# Side-chain swaps in a minibinder against a GbsR/MarR family regulator

The target was a GbsR/MarR family transcriptional regulator from Blastococcus.

Target sequence: MNGPDPGVSHRRGPSGPPVERPAGGDPTHRHVPDRADLLELVERLALELCRLAIPPMPARVLAYALVADHDTHTAGQFAEGLDVSPAAISGALHQLMDLGLVERTREPGVRSDLYALAQHNPLPRYLASRIQRVRTAEDRLTDAVQSLRRGTPGGTRISEALAFAAFLRTELGDAIARWQESPRPESDETAGG

Starting binder sequence: MKKYDEFMDAIKSGKHSKSEIFDLFVDFDEEYEEKVKKGEDPEKLLEKYAKVYEKIHEFFEKN

This is the structural model for those sequences.
Amino acid sequence: MNGPDPGVSHRRGPSGPPVERPAGGDPTHRHVPDRADLLELVERLALELCRLAIPPMPARVLAYALVADHDTHTAGQFAEGLDVSPAAISGALHQLMDLGLVERTREPGVRSDLYALAQHNPLPRYLASRIQRVRTAEDRLTDAVQSLRRGTPGGTRISEALAFAAFLRTELGDAIARWQESPRPESDETAGG
Amino acid sequence: MKKYDEFMDAIKSGKHSKSEIFDLFVDFDEEYEEKVKKGEDPEKLLEKYAKVYEKIHEFFEKN
Repeated sequence: MNGPDPGVSHRRGPSGPPVERPAGGDPTHRHVPDRADLLELVERLALELCRLAIPPMPARVLAYALVADHDTHTAGQFAEGLDVSPAAISGALHQLMDLGLVERTREPGVRSDLYALAQHNPLPRYLASRIQRVRTAEDRLTDAVQSLRRGTPGGTRISEALAFAAFLRTELGDAIARWQESPRPESDETAGG
Repeated sequence: MKKYDEFMDAIKSGKHSKSEIFDLFVDFDEEYEEKVKKGEDPEKLLEKYAKVYEKIHEFFEKN
């Protein structure tokens, strides 16, 4: 929740050009992924998660948790898997918990804290919360434009742009909510419908 | 800003792996956060962050 909402995220500045694809599969690797390929995937995913206003080290940890086959990890397992210091992992996990992306848990008979994704897929809830946080700023800016520039061509253009942005924010928030409440397409496949 | 210069030098050199560049990005982000907490010039800090952000995305796209 505490993410750097207004100053750092999608709406304050252009988030930079969409960079969706790495250079593709490395042509020097024939067909078998290895650890270097796995870690490169983690780093590429982390960089894309940074577009969602997740800081770099937390993004690297979150990406590792997303691609891993295990549901939980200790801090030590993250540090070993990413080859980074325990202090860096501890800080990143704290930030991820503050953002609502990771939860700490403790299992009976296990001495170390375990960390897991807050949901099976934590990104929709995270994005919905960030989308809603810009609402207050949009409302205040709309009010300021109406108060200071009412009736001018510039004020009209800005008011129309803000109205569209608010509409889009609402539609995206509603779409995310619907997605989180409905069966996944792959689930339909197995259930026969 | 020391970590900014280190990141930019590494990008210009062309001698670093993606992992090494990401490590430098993490280091820069930490220095950025420290300076933000100290209340240093937010416009200059944001300009530097935007440039680092652009360069690391470009770097990963090319490689």

All structures and binding changes described here were predicted by computer, and none was measured at the bench.

## Design 1: F25R

F25, on the binder's second helix, lay against target L47 and P56, and was swapped for arginine. What happened to predicted binding was that it fell sharply. The variant could not be placed reliably on the target, probably because a charged group is a poor substitute for a ring on a nonpolar patch. The starting sequence remained the baseline.

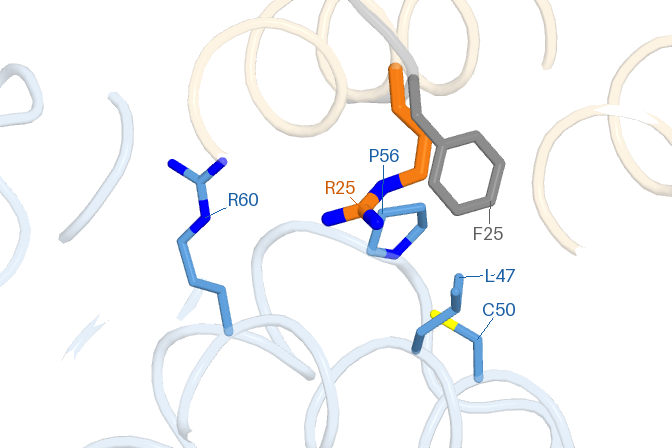
F25R overlaid on the baseline pose near target L47, C50, P56 and R60, with the old side chain gray, the new one orange and target residues blue. Only one of the repeated predictions is pictured each time, with dashes for its possible hydrogen bonds; only those that persist from model to model count as bonds in the text.

## Design 2: D23E

Binder D23, also on helix 2, formed a salt bridge with target R60. Lengthening it to glutamate was expected to weaken binding, and the swap was dropped. E23 still paired with R60, so the contacts alone did not explain the loss. The longer, more flexible side chain may have been costlier to hold in place.

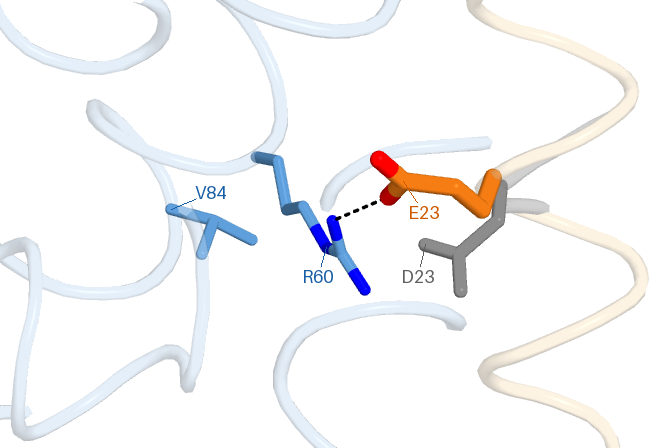
D23E beside target R60 and V84.

## Design 3: F22L

Leucine replaced binder F22, which reached from helix 2 in among target E43, A46, L47, P56 and R60. For this variant, the predicted strength of binding shrank drastically, so F22 stayed. No dependable bound arrangement emerged. Leucine is hydrophobic too, but it presumably could not fill the space taken by a broad, flat ring.

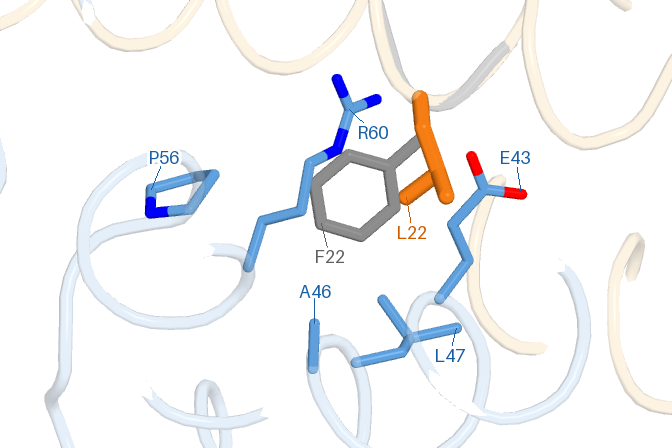
F22L on the baseline pose, among target E43, A46, L47, P56 and R60.

## Design 4: F22I/E61S

Here isoleucine replaced the F22 ring in the same target pocket, and serine replaced binder E61, a helix 3 residue with no consistent target contact. The prediction flagged a possible large affinity loss, and neither swap was kept. The binder's placement became uncertain. Losing the ring was the likelier cause, although this design could not separate the two swaps.

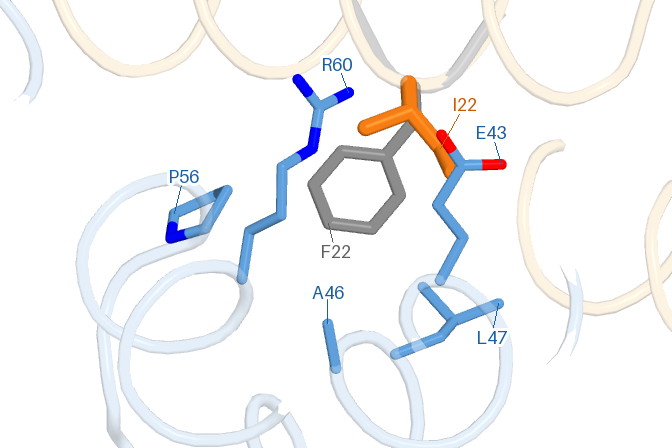
F22I from the F22I/E61S variant, overlaid on the baseline pose with target E43, A46, L47, P56 and R60.

## Design 5: F25K

Lysine took the place of binder F25, which covered target L47 and P56. What modelled binding did was drop steeply, leaving the baseline unchanged. There was no trustworthy complex to inspect. Lysine has a fair length of hydrocarbon, but a flexible chain with a charged tip apparently could not stand in for an aromatic face.

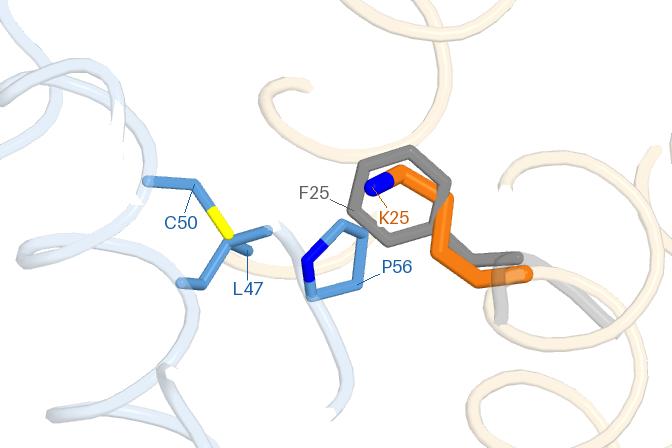
F25K on the baseline pose, next to target L47, C50 and P56.

## Design 6: F22I/L46A

This design combined isoleucine at binder F22, the ring among target E43, A46, L47, P56 and R60, with alanine at binder L46, which had no lasting target contact from helix 3. The pair was expected to weaken binding severely and was discarded. No clear docking was found. Both F22I designs fared alike, which cast suspicion on the smaller, β-branched isoleucine without isolating it.

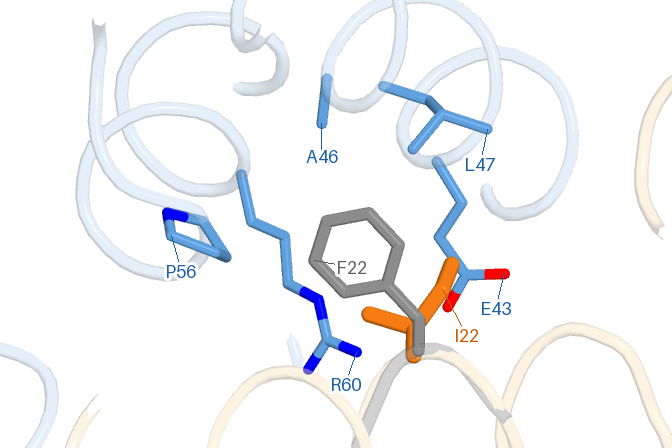
F22I from the F22I/L46A variant, set on the baseline pose with target E43, A46, L47, P56 and R60.

## Design 7: F60A

Binder F60, near the end of helix 3, rested on target E43, R44 and L47 and made a backbone hydrogen bond to R44. For the alanine variant, computed binding strength shrank greatly, and the swap was rejected. The binder no longer had a well-defined position. Alanine retains the backbone groups, so the missing side-chain packing was probably responsible.

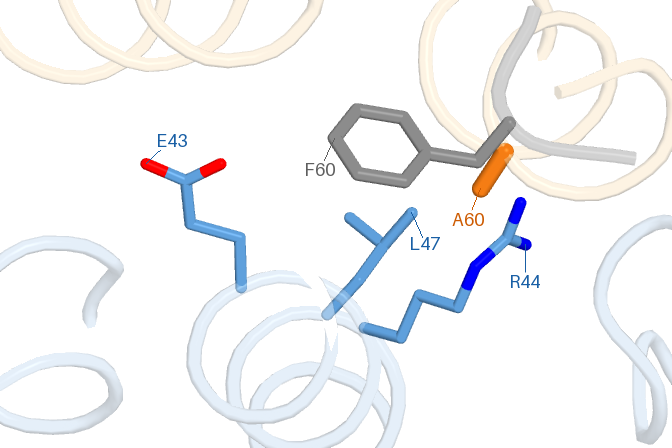
F60A overlaid on the baseline pose with target E43, R44 and L47.

## Design 8: E61Q

Binder E61, which had no regular partner on the target, became its neutral counterpart, glutamine. This was flagged as possibly making no difference to predicted affinity, and it was not carried forward. Q61 formed no persistent contact either, suggesting that the charge here mattered little.

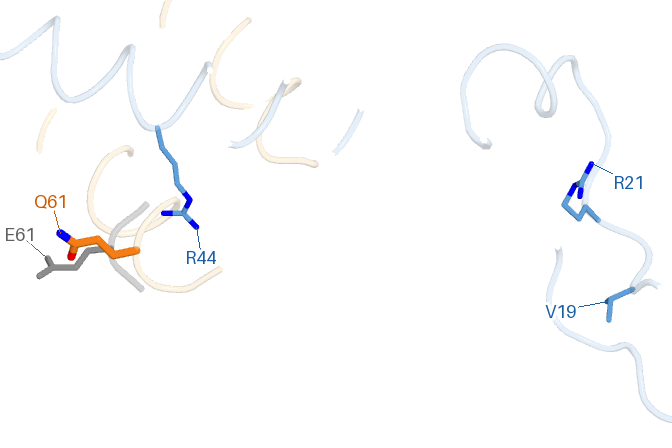
E61Q with target V19, R21 and R44.

## Design 9: F60Y

This swap added a hydroxyl to binder F60, the ring lying against target E43, R44 and L47. What happened to predicted binding was that it went up, and F60Y entered the baseline.

Y60 preserved the packing and the backbone hydrogen bond to target R44, and added a hydrogen bond to target E43. A carboxylate is a good acceptor for a tyrosine hydroxyl, so the gain plausibly came from adding a polar interaction while giving up none of the ring.

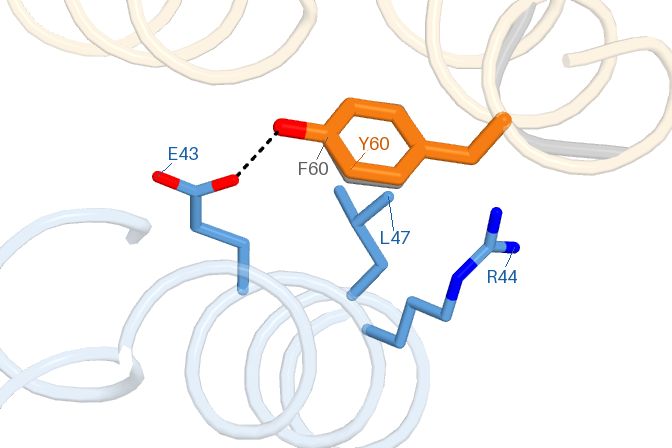
F60Y with target E43, R44 and L47, the previous binder overlaid on the variant's pose.

## Design 10: F25N

In the F60Y baseline, binder F25 touched target C50 as well as L47 and P56. Swapping it for asparagine was expected to weaken binding badly, so F25 was retained. The modelled complex was too uncertain to read. Since asparagine is neutral, the problem it shared with arginine and lysine was probably the loss of a large nonpolar surface.

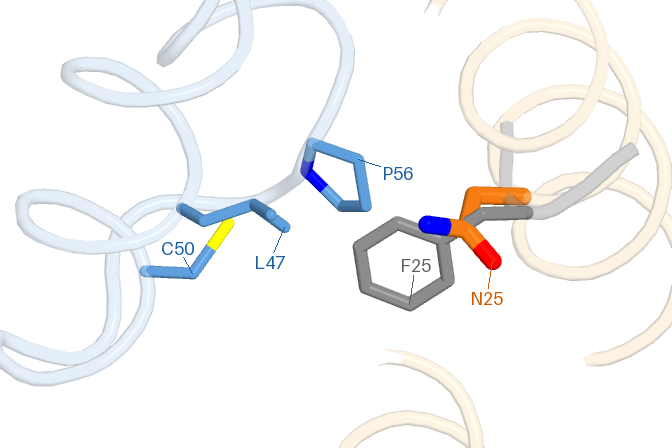
F25N on the baseline pose, beside target L47, C50 and P56.

## Design 11: S19D

Binder S19, early in helix 2, hydrogen-bonded to target E43. For the aspartate variant, the strength of binding shrank markedly in the prediction, and the baseline stood. No reliable contacts could be assigned. The likely trouble was that a hydrogen-bond donor had given way to a negative charge right beside the target's carboxylate.

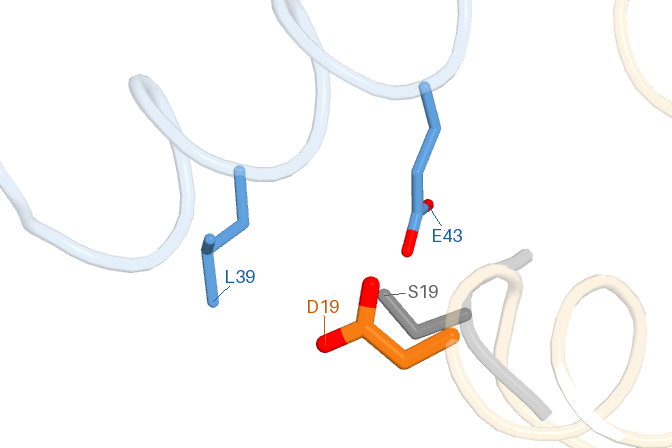
S19D near target L39 and E43.

## Design 12: S19Q/Y60Q

Glutamine replaced both binder S19 and Y60. Each had hydrogen-bonded to target E43, and Y60 had also leaned on E43, R44 and L47. The computed flag was a possible major loss of affinity, and the pair was set aside. The variant lacked a convincing binding mode. Glutamine can donate hydrogen bonds but offers no ring, so the F60A result made position 60 a suspect, though S19Q may have contributed.

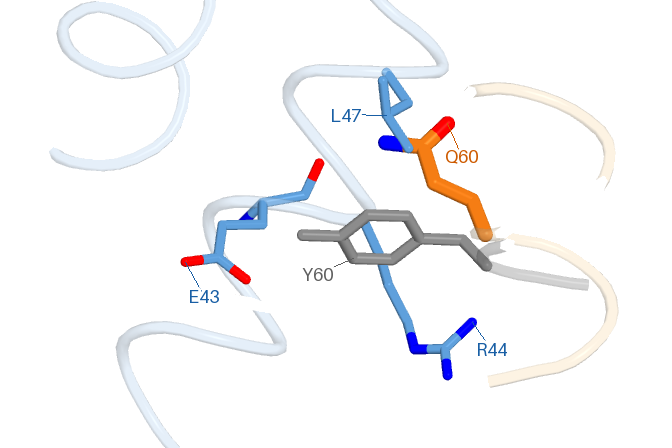
Y60Q overlaid on the baseline pose with target E43, R44 and L47.

## Design 13: K3A

K3, on the binder's first helix, made no sustained contact with the target and was trimmed to alanine. As for predicted binding, it stayed about where it was, and the swap was not adopted. A3 did not engage the target either, as one would expect of a position away from the interface.

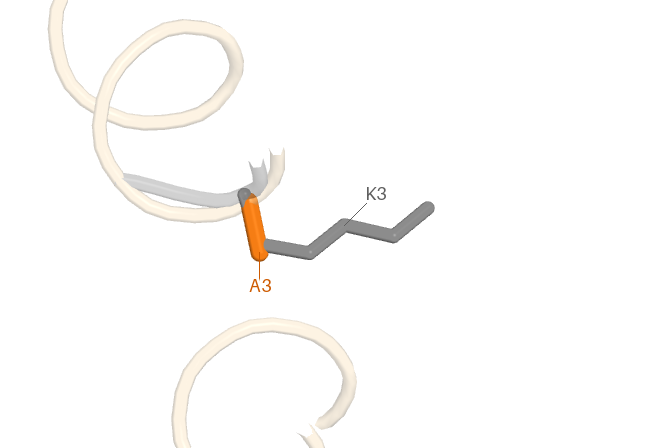
K3A with the previous binder overlaid on the variant's pose and no target residue near enough to draw.

## Design 14: D27G/I56M

Binder D27, on helix 2 with no stable target contact, became glycine, while binder I56, which met target L47 from helix 3, became methionine. Together they were expected to weaken binding substantially, and both were left behind.

M56 still touched L47, G27 had no regular partner, and binder Y53 even gained a hydrogen bond to the target's L47 backbone. The contacts therefore did not account for the result. Glycine might have destabilized the helix, or methionine might have fitted less snugly, but neither was tried alone.

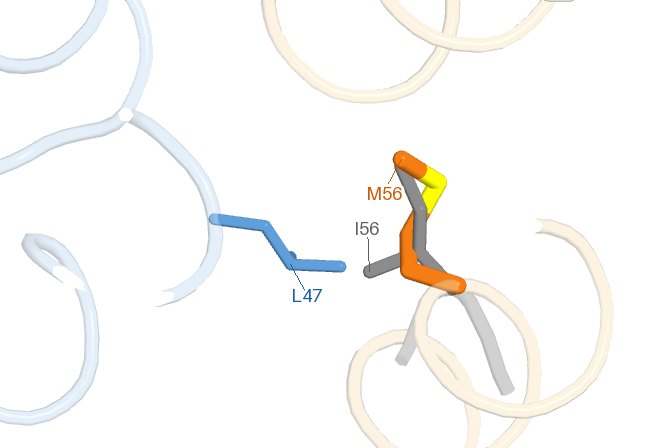
I56M next to target L47.

## Design 15: F22W

Tryptophan put a larger aromatic group at binder F22, amid target E43, A46, L47, P56 and R60. For this variant, modelled binding strength dwindled severely, so phenylalanine stayed. The binder found no credible seat on the target. Alongside the leucine result, this suggested a pocket selective for shape, with too little room for an indole.

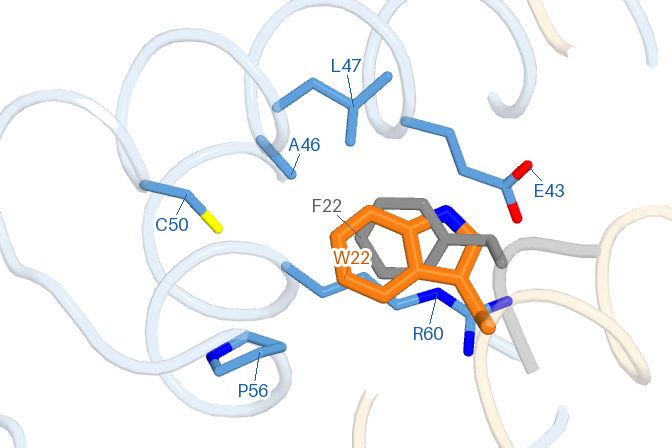
F22W among target E43, A46, L47, C50, P56 and R60.

## Design 16: S19H

Histidine replaced binder S19, whose contact was the hydrogen bond to target E43. The prediction flagged a possible affinity gain, and S19H joined F60Y in the baseline.

H19 kept the bond to E43, packed against target L39 and D83, and hydrogen-bonded to the backbone of D83, which lies in a loop. With its two ring nitrogens, histidine seemed able to bridge helix and loop across a gap too wide for serine. It also avoided the negative charge that aspartate had brought.

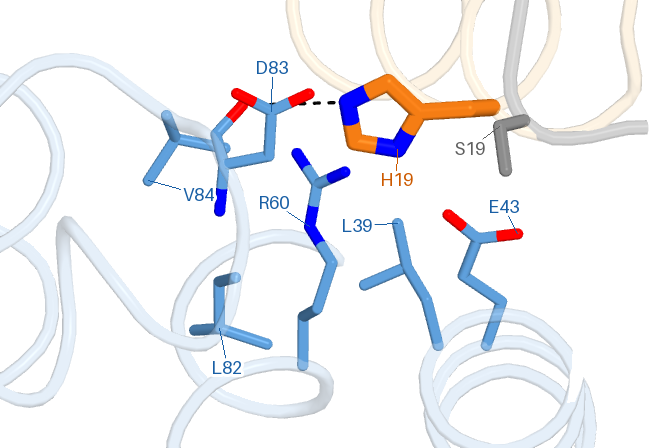
S19H with target L39, E43, R60, L82, D83 and V84.

## Design 17: F22H

Histidine was next placed at binder F22, the ring surrounded by target E43, A46, L47, P56 and R60. What computed binding did was go down a long way, and the swap was not kept. The bound geometry was left unresolved. Histidine is flat and aromatic, but it was probably too small and polar for this pocket.

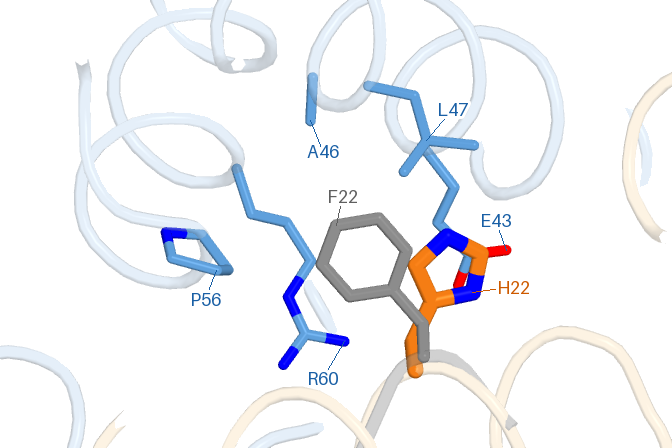
F22H on the baseline pose with target E43, A46, L47, P56 and R60.

## Design 18: D29S/H57L

Serine replaced binder D29, which touched target P56 from helix 2, and leucine replaced binder H57, which in this baseline touched target L47 from helix 3. The pair was expected to improve binding, and both swaps were carried forward.

S29 and L57 kept those same partners, but the binder shifted on the target. Binder F25 regained contact with target C50, and binder Y53 picked up a hydrogen bond to the target's L47 backbone. Leucine may have suited the nonpolar L47 better, and serine may have avoided the cost of holding a charge against proline. Neither swap could be credited separately.

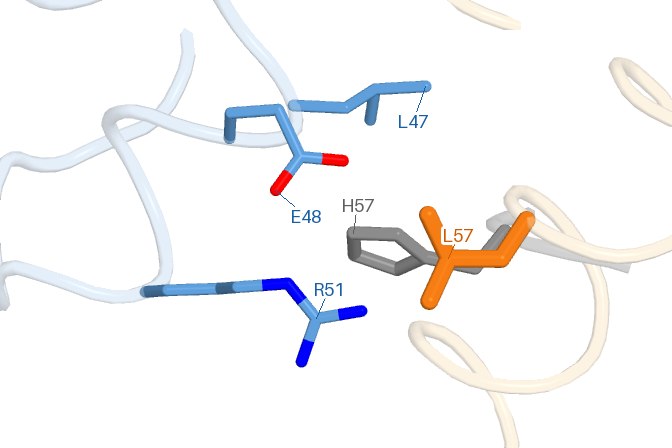
H57L near target L47, E48 and R51.

## The resulting design: S19H/D29S/H57L/F60Y

The best design overall carried these four swaps. It was predicted to bind far better than the starting binder, and its interface was modelled with confidence.

Final binder sequence: MKKYDEFMDAIKSGKHSKHEIFDLFVDFSEEYEEKVKKGEDPEKLLEKYAKVYEKILEFYEKN

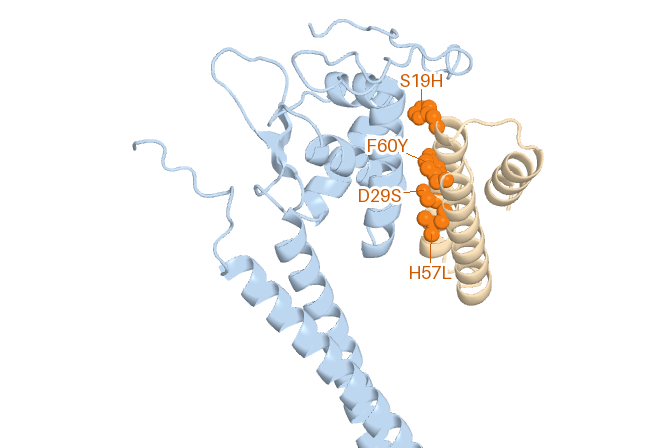
The whole final complex, with the target pale blue, the binder pale orange and side chains that differ from the start as orange spheres.

## What this target wants from a binder

The predictions favored a hydrophobic core around target L47 and P56, carried by aromatic rings at binder positions 22, 25 and 60. Position 22 preferred phenylalanine to every smaller, larger or more polar replacement tried, and position 25 preferred it to charged or polar ones. Binder V26, Y53, I56 and L57 extended this surface, though their individual contributions were not tested. L57 was favored in combination with a small, neutral S29.

Around that core, the predictions favored rings that both packed and hydrogen-bonded. Binder Y60 and H19 each engaged target E43, and H19 also reached the target's D83 backbone. Salt bridges ran from binder K18 to target E40 and from binder D23 to target R60, where aspartate did better than glutamate.

The changes to avoid, by these predictions, were removing any of the three core rings, enlarging the one at position 22, and putting an acid at position 19 beside target E43. The D27G/I56M pair was also strongly disfavored, while the single swaps at binder K3 and E61, outside the contact surface, made little difference.